# Editing a minibinder against an OB domain protein

The target was an OB domain-containing protein from Actinomycetaceae, possibly a single domain of it. Its site spanned strands and loops, mixing charged side chains with nonpolar and aromatic ones.

Target sequence: MTNRRMTASSLTLPTRLIDQPRTDIAALKPRMRAVVSGRVVAITYPIEGSSMILRAHLKDETGTLIVAWPGRREIPGVHVGARMVVEGNVMYQSSEQLLWNPHFQILEDDDG

Starting minibinder, 70 residues: QKKIDPIDAAELKMKFYEKYGDAKKAFEELKKELKKMGINVSKLEAAVKKNGVGTIYYANEPFFAEYLNQ

Computed backbone of the complex, before any changes:
Amino acid sequence: MTNRRMTASSLTLPTRLIDQPRTDIAALKPRMRAVVSGRVVAITYPIEGSSMILRAHLKDETGTLIVAWPGRREIPGVHVGARMVVEGNVMYQSSEQLLWNPHFQILEDDDG
Amino acid sequence: QKKIDPIDAAELKMKFYEKYGDAKKAFEELKKELKKMGINVSKLEAAVKKNGVGTIYYANEPFFAEYLNQ
Repeated sequence: MTNRRMTASSLTLPTRLIDQPRTDIAALKPRMRAVVSGRVVAITYPIEGSSMILRAHLKDETGTLIVAWPGRREIPGVHVGARMVVEGNVMYQSSEQLLWNPHFQILEDDDG
Repeated sequence: QKKIDPIDAAELKMKFYEKYGDAKKAFEELKKELKKMGINVSKLEAAVKKNGVGTIYYANEPFFAEYLNQ
């Protein structure tokens, strides 16, 4: 249930992704829903002859998490050095921990 | 009619997309697998007909399992 305004006594305004509590990457567990923030330290761009999946390596103080987007060659604002918040369920592919097609928001650290 | 856990459904969709590399092809193969698992795909097929396979496959949402569970 999404609340347009406060409803029952404990409800607040709709929460933006950047306002949600974050989970350290080292604390992620299989299948949990998590909100993670960090800095992109590497990107794998899709190449011809392989599945079109953009992969970013998101790093926080505790570890590195793969974030993957199918069907995209690139996403504006997603580059090495970018900071971002991602939200999704922790999944595993070939023993790699990742978020598949997560909700995300690019964080702006400077004026320009 | 069996139900599928939403996370299992998401992981299965990811596996098939990566394996086949094309949303249409991945969808056809995914349907075969879901049917083998005893899962009803009629609502999913209707959604794809209405919205196209790309929209459903690339959707950044937990709704995929809703098309599969009663």

All structures and binding effects here were computed, not measured in a laboratory.

At the start, the binder's Asp5 and Asp8 formed salt bridges with target Arg31. Its first helix lay across target Met91, Trp100 and Ile53, while a later loop reached Pro70 and His103. Each design was made from, and compared with, the best so far, called the parent.

## 1. p.Asp5Asn + p.Ile7Gln + p.Glu18Asp + p.Tyr58Val

For these edits, the model expected binding to fall. No reliable pose emerged. In the parent, binder Asp5 and Glu18 paired with target Arg31 and Arg55, Ile7 rested against Arg31 and Asn89, and Tyr58 covered Pro70 and Gly71. Lost charge, reach or packing could each have mattered.

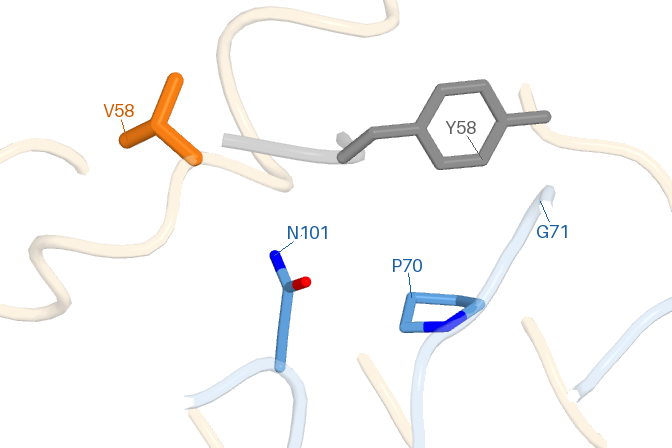
p.Tyr58Val overlaid on the parent's pose, with the old side chain gray, the new one orange, and target Pro70, Gly71 and Asn101 blue. The close-ups each come from a single predicted structure, whose polar contacts are dashed; the text goes by what most predictions agree on, which may be fewer bonds.

## 2. p.Lys13Gln + p.Ile56Gly + p.Glu61Asp + p.Pro62Glu

Computationally, this binder bound better than the parent and replaced it. None of the old residues had held a steady target contact. Now binder Gln13 packed against and hydrogen-bonded to target Trp100. In the binder's fourth helix, Asp61 hydrogen-bonded to target Asn89, while Glu62 engaged Arg33 by charge and His103 by a hydrogen bond. Gly56 remained unengaged. The added polar contacts plausibly helped, though no edit was isolated.

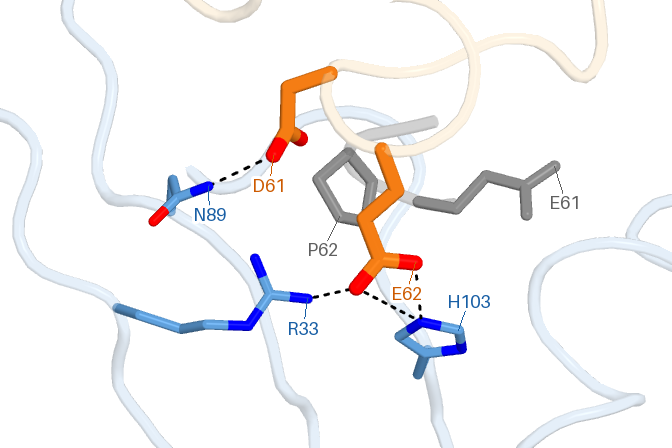
p.Glu61Asp + p.Pro62Glu near target Arg33, Asn89 and His103, with the old binder overlaid on the new pose.

## 3. p.Ile7Gln + p.Ala10Met + p.Met14Gln + p.Glu62Gln

These edits reduced predicted binding and left the pose uncertain. Binder Met14 had nestled among target Met91, Gln93, Leu98 and Trp100, a largely nonpolar patch that probably suited glutamine less. Polarity at binder position 7, bulk at 10 and lost charge at 62 were other possible causes.

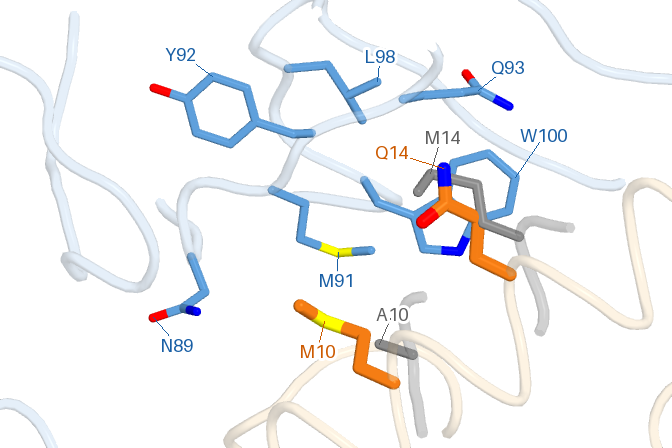
p.Met14Gln + p.Ala10Met among target Asn89, Met91, Tyr92, Gln93, Leu98 and Trp100.

## 4. p.Ile7Leu + p.Glu62Lys

For this pair, the model expected binding to hold, so the parent stayed. Binder Leu7 added packing against target Met91. Binder Lys62 faced the like charge of target Arg33 but found a salt bridge with Glu87. With both charges nearby, position 62 apparently could switch partners.

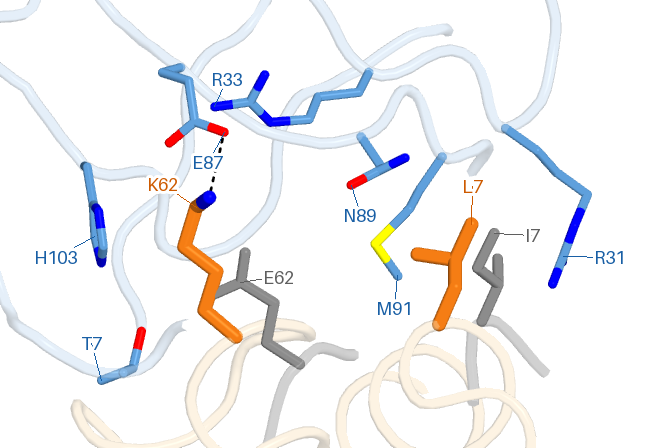
p.Glu62Lys + p.Ile7Leu with target residues including Arg31, Arg33, Glu87 and Met91.

## 5. p.Ala10Trp + p.Met14Thr + p.Glu18Thr + p.Tyr57Leu

Computed binding compared unfavorably with the parent's, and the binder could not be placed reliably. Its Trp10 may have crowded target Met91, while short threonines may have forfeited Met14's packing and Glu18's salt bridge. Binder Tyr57, which had touched target Gly71, was gone too.

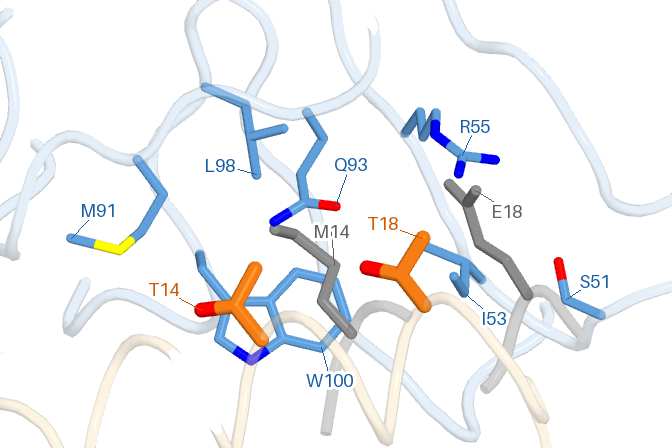
p.Met14Thr + p.Glu18Thr with target residues including Arg55, Gln93, Leu98 and Trp100.

## 6. p.Asp5Trp

This edit reduced predicted binding. Asp5, in the binder's opening loop, had paired with target Arg31, whereas tryptophan found no lasting contact. Losing that salt bridge was the simplest explanation.

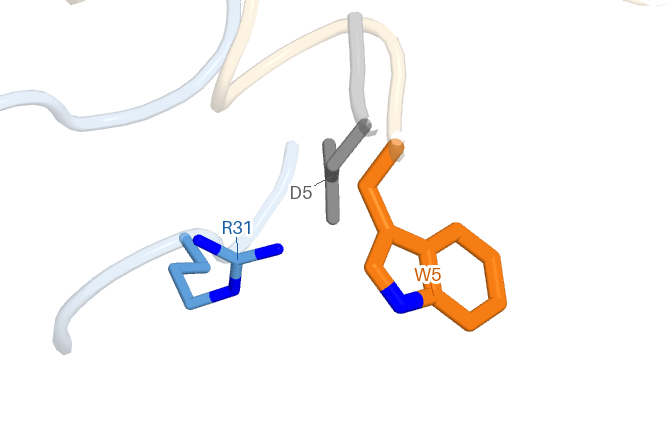
p.Asp5Trp beside target Arg31.

## 7. p.Asp5Ile + p.Met14Ser + p.Glu18Asp + p.Asp61Tyr

Here the model expected binding to fall sharply. The edits removed an acid facing target Arg31, shortened the side chains reaching Trp100 and Arg55, and replaced Asn89's small partner with a ring. Without a dependable pose, the cause stayed unresolved.

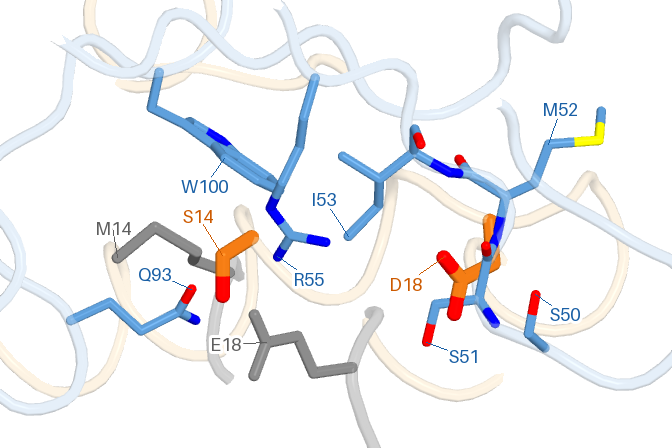
p.Met14Ser + p.Glu18Asp overlaid on the parent's pose, near target Ser51, Arg55, Gln93 and Trp100.

## 8. p.Ile7Leu

Computationally, this binder bound comparably to the parent, which was retained. Like isoleucine, binder Leu7 lay against target Arg31 and Asn89, and it also reached Met91. Either branched hydrophobe seemed adequate.

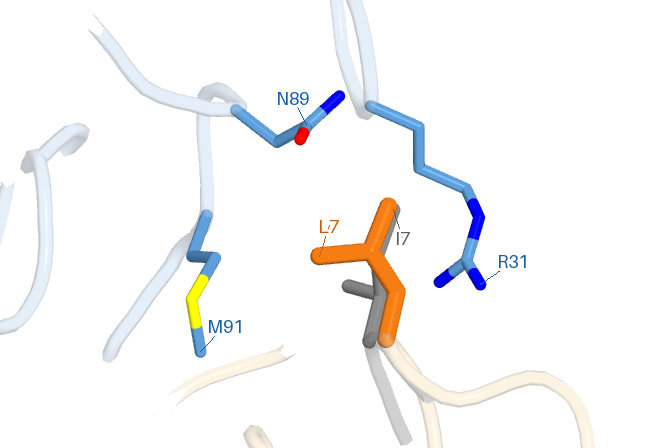
p.Ile7Leu against target Arg31, Asn89 and Met91.

## 9. p.Glu11Asp + p.Phe63Ala

This pair greatly boosted predicted binding and was carried forward. Binder Glu11 had packed against target Met91, which the shorter Asp11 only grazed, and position 63 made no steady contact before or after.

The pose shifted, however. Binder Asn60 settled against target His103, and binder Asp61 traded its hydrogen bond to Asn89 for a backbone pairing with Asn101. Smaller side chains may have allowed better seating, but their own contacts did not explain the gain.

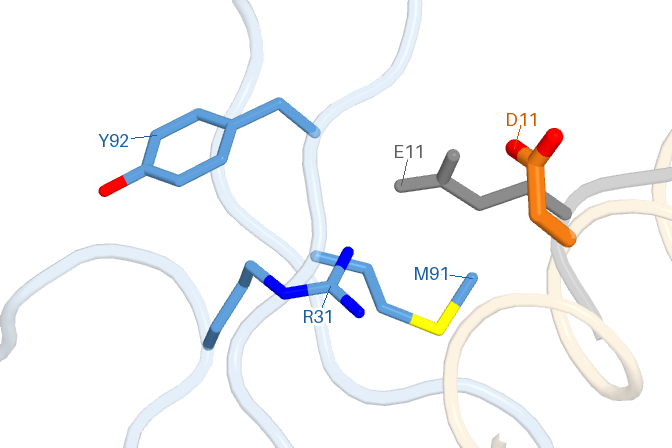
p.Glu11Asp near target Arg31, Met91 and Tyr92.

## 10. p.Asp8Asn + p.Tyr57Trp

For these edits, the model expected a steep drop in binding. Neutral Asn8 gave up the salt bridge to target Arg31, and neither ring at binder position 57 held a target contact. Binder Asp61 also lost its bridge to target Arg33, so weakened charge pairing may have been responsible.

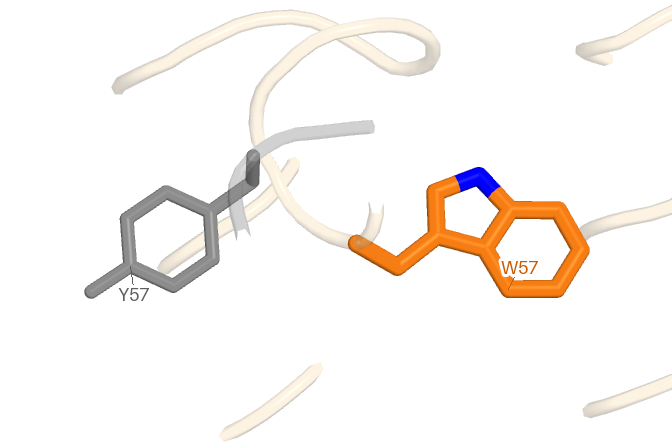
p.Tyr57Trp with the old binder overlaid on the new pose and no target residue near enough to draw.

## 11. p.Glu62Ala

Computationally, this binder bound far worse than the parent and had no trustworthy pose. Binder Glu62 had packed against and formed a salt bridge with target Arg33, despite nearby Glu87. Alanine offered neither charge nor reach, which probably explained the loss.

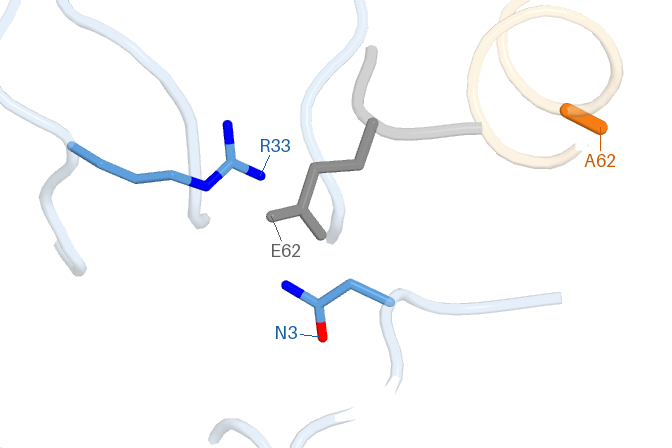
p.Glu62Ala overlaid on the parent's pose, near target Asn3 and Arg33.

## 12. p.Gly21Ser + p.Ala59Tyr + p.Asn60Thr + p.Tyr67Asn

These edits strongly reduced predicted binding. In the binder's loops, Ser21 and Tyr59 turned glancing contacts into packing against target Ser50 and a backbone hydrogen bond to Asn101, respectively. Thr60 still met target His103, and position 67 stayed unengaged. The contacts did not account for the decline.

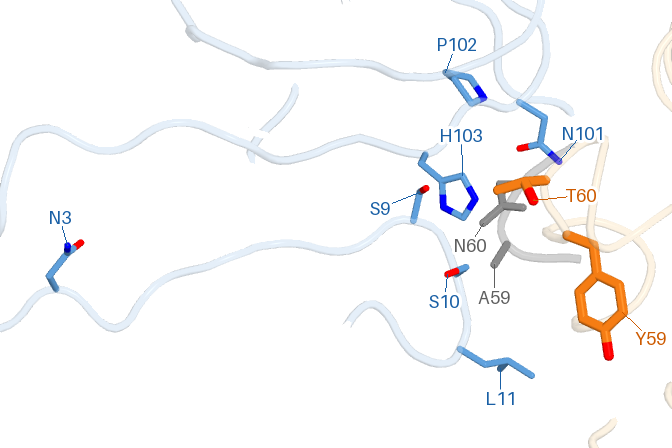
p.Asn60Thr + p.Ala59Tyr with target residues including Asn101, Pro102 and His103.

## 13. p.Ile7Met + p.Glu62Leu

The model expected binding to fall markedly with this pair. Binder Met7 extended its packing to target Val90 and Met91. Leu62 still leaned on target Arg33 but could form no salt bridge, suggesting that packing alone was insufficient there, although Met7 may have contributed.

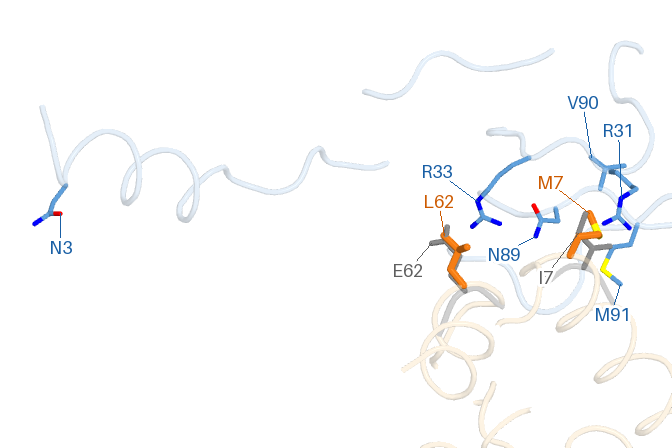
p.Ile7Met + p.Glu62Leu with target residues including Arg31, Arg33, Val90 and Met91.

## 14. p.Asp11Leu + p.Asp61His

Computed binding was weaker than the parent's. Binder Leu11 restored packing against target Met91. His61 kept the backbone bond to target Asn101 and hydrogen-bonded to Glu87, but surrendered the Arg33 salt bridge. The new contacts apparently did not compensate.

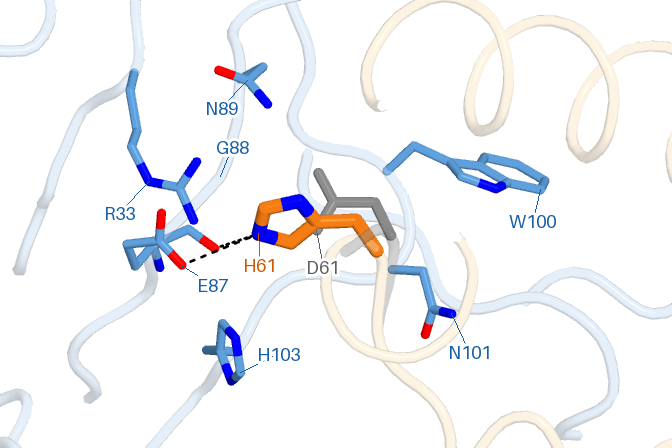
p.Asp61His with target residues including Arg33, Glu87, Gly88 and Asn101.

## 15. p.Tyr57Glu

This edit boosted predicted binding and became part of the parent. Neither residue at this loop position steadily touched the target, so the effect was presumably indirect. Binder Ala10 gained packing against target Trp100, Gln13 reached Pro70, and Tyr17 paired backbones with Met52. Some contacts were lost, including binder Asp8's bridge to target Arg31.

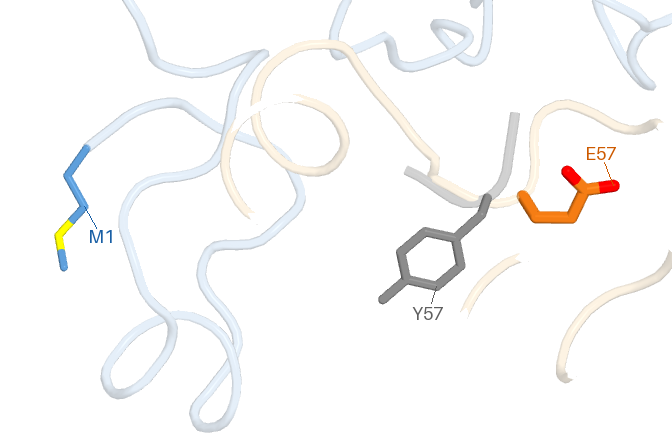
p.Tyr57Glu with target Met1.

## 16. p.Asp61Lys

For this charge reversal, the model expected much weaker binding. Binder Lys61 met target Asn89, abandoning aspartate's Arg33 salt bridge and Asn101 backbone bond. The first helix's newly gained contacts vanished too. Repulsion from Arg33 or added length may have unsettled the interface.

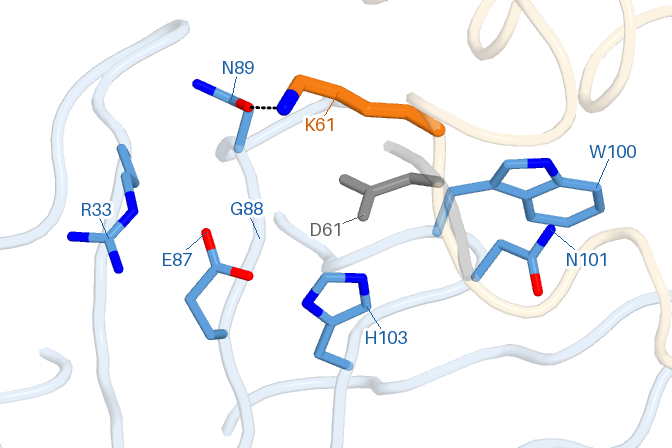
p.Asp61Lys with target residues including Arg33, Asn89 and Asn101.

## 17. p.Glu18Lys

Computationally, this binder bound about as well as the parent, and the edit was not kept. Binder Lys18 preserved packing against target Ile53 but lost the bridge to Arg55, suggesting that this charge pair contributed little here.

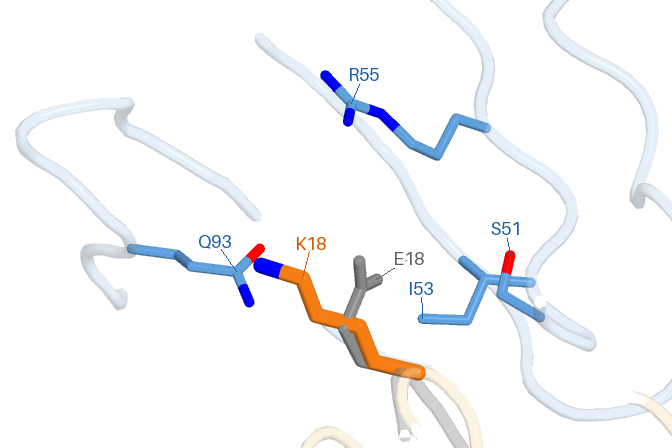
p.Glu18Lys near target Ser51, Ile53, Arg55 and Gln93.

## 18. p.Asp61Glu

This edit sharply reduced predicted binding. Binder Glu61 retained the backbone bond to target Asn101 but contacted Asn89 and Trp100 instead of Arg33. Neighboring Glu62 lost packing against target Arg33 and His103. With charge unchanged, one extra methylene apparently spoiled the geometry.

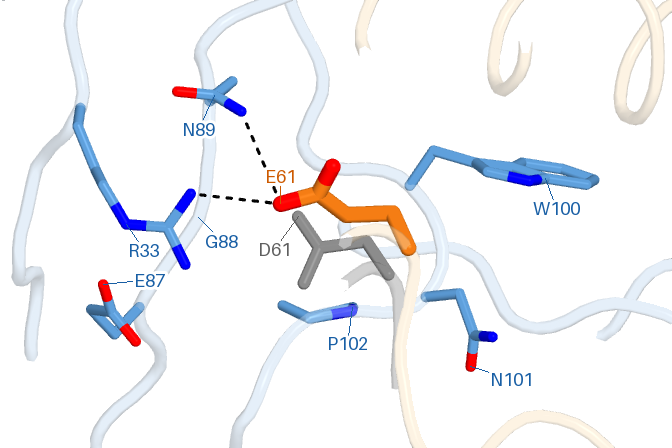
p.Asp61Glu with target residues including Arg33, Asn89, Trp100 and Asn101.

## 19. p.Tyr17Gly + p.Ala59Leu + p.Asn60Tyr + p.Glu62Arg

For this set, the model expected a large fall in binding. Binder Gly17 lost tyrosine's packing against target Ile53, Pro70 and Gly71, and the pose moved. Binder Leu59 and Tyr60 found contacts along target Asn101 to His103, while Arg62 paired with target Glu87 beside like-charged Arg33. The missing ring was a plausible but unisolated cause.

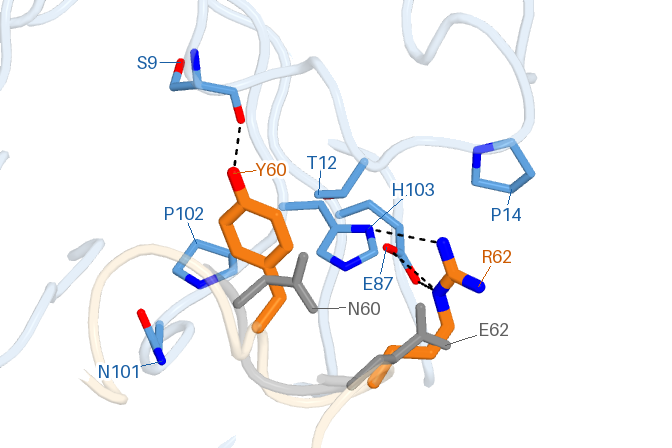
p.Glu62Arg + p.Asn60Tyr with target residues including Glu87, Pro102 and His103.

## The final binder

Design 15 was the best overall, with far better predicted binding than the start. It carried p.Glu11Asp + p.Lys13Gln + p.Ile56Gly + p.Tyr57Glu + p.Glu61Asp + p.Pro62Glu + p.Phe63Ala, and its interface was modelled with confidence.

Final sequence: QKKIDPIDAADLQMKFYEKYGDAKKAFEELKKELKKMGINVSKLEAAVKKNGVGTGEYANDEAFAEYLNQ

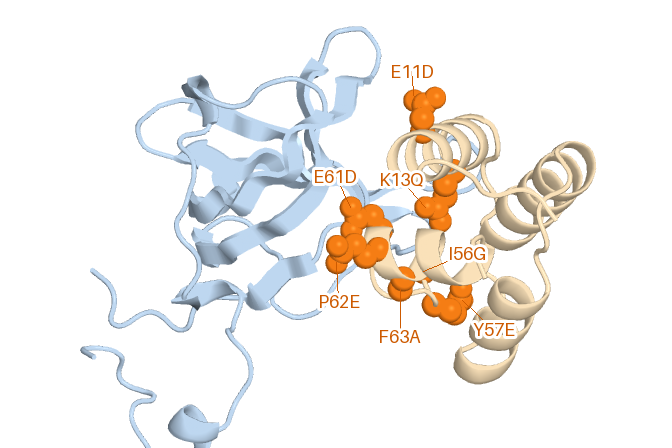
The final complex, with the target pale blue, the binder pale orange and side chains changed from the start as orange spheres.

## What this target wanted

The predictions favored acids facing target Arg33 and Arg31. Binder position 61 called for aspartate, with even glutamate faring badly. Position 62 suited a long, charged side chain: glutamate was kept, lysine was tolerated in an earlier parent, and every design making it neutral declined. Asp5 supplied the partner for Arg31.

Along the binder's first helix, the favored arrangement put isoleucine or leucine at 7, Gln13 and Met14 against target Trp100, and Tyr17 against target Ile53 and Pro70, though 13, 14 and 17 were never edited alone. Position 18 accepted either charge. The predictions also favored Glu57 and the Asp11 and Ala63 pair, despite little direct contact. They argued against lengthening Asp61, stripping the charge from Glu62, or trading Asp5 for a bulky hydrophobe.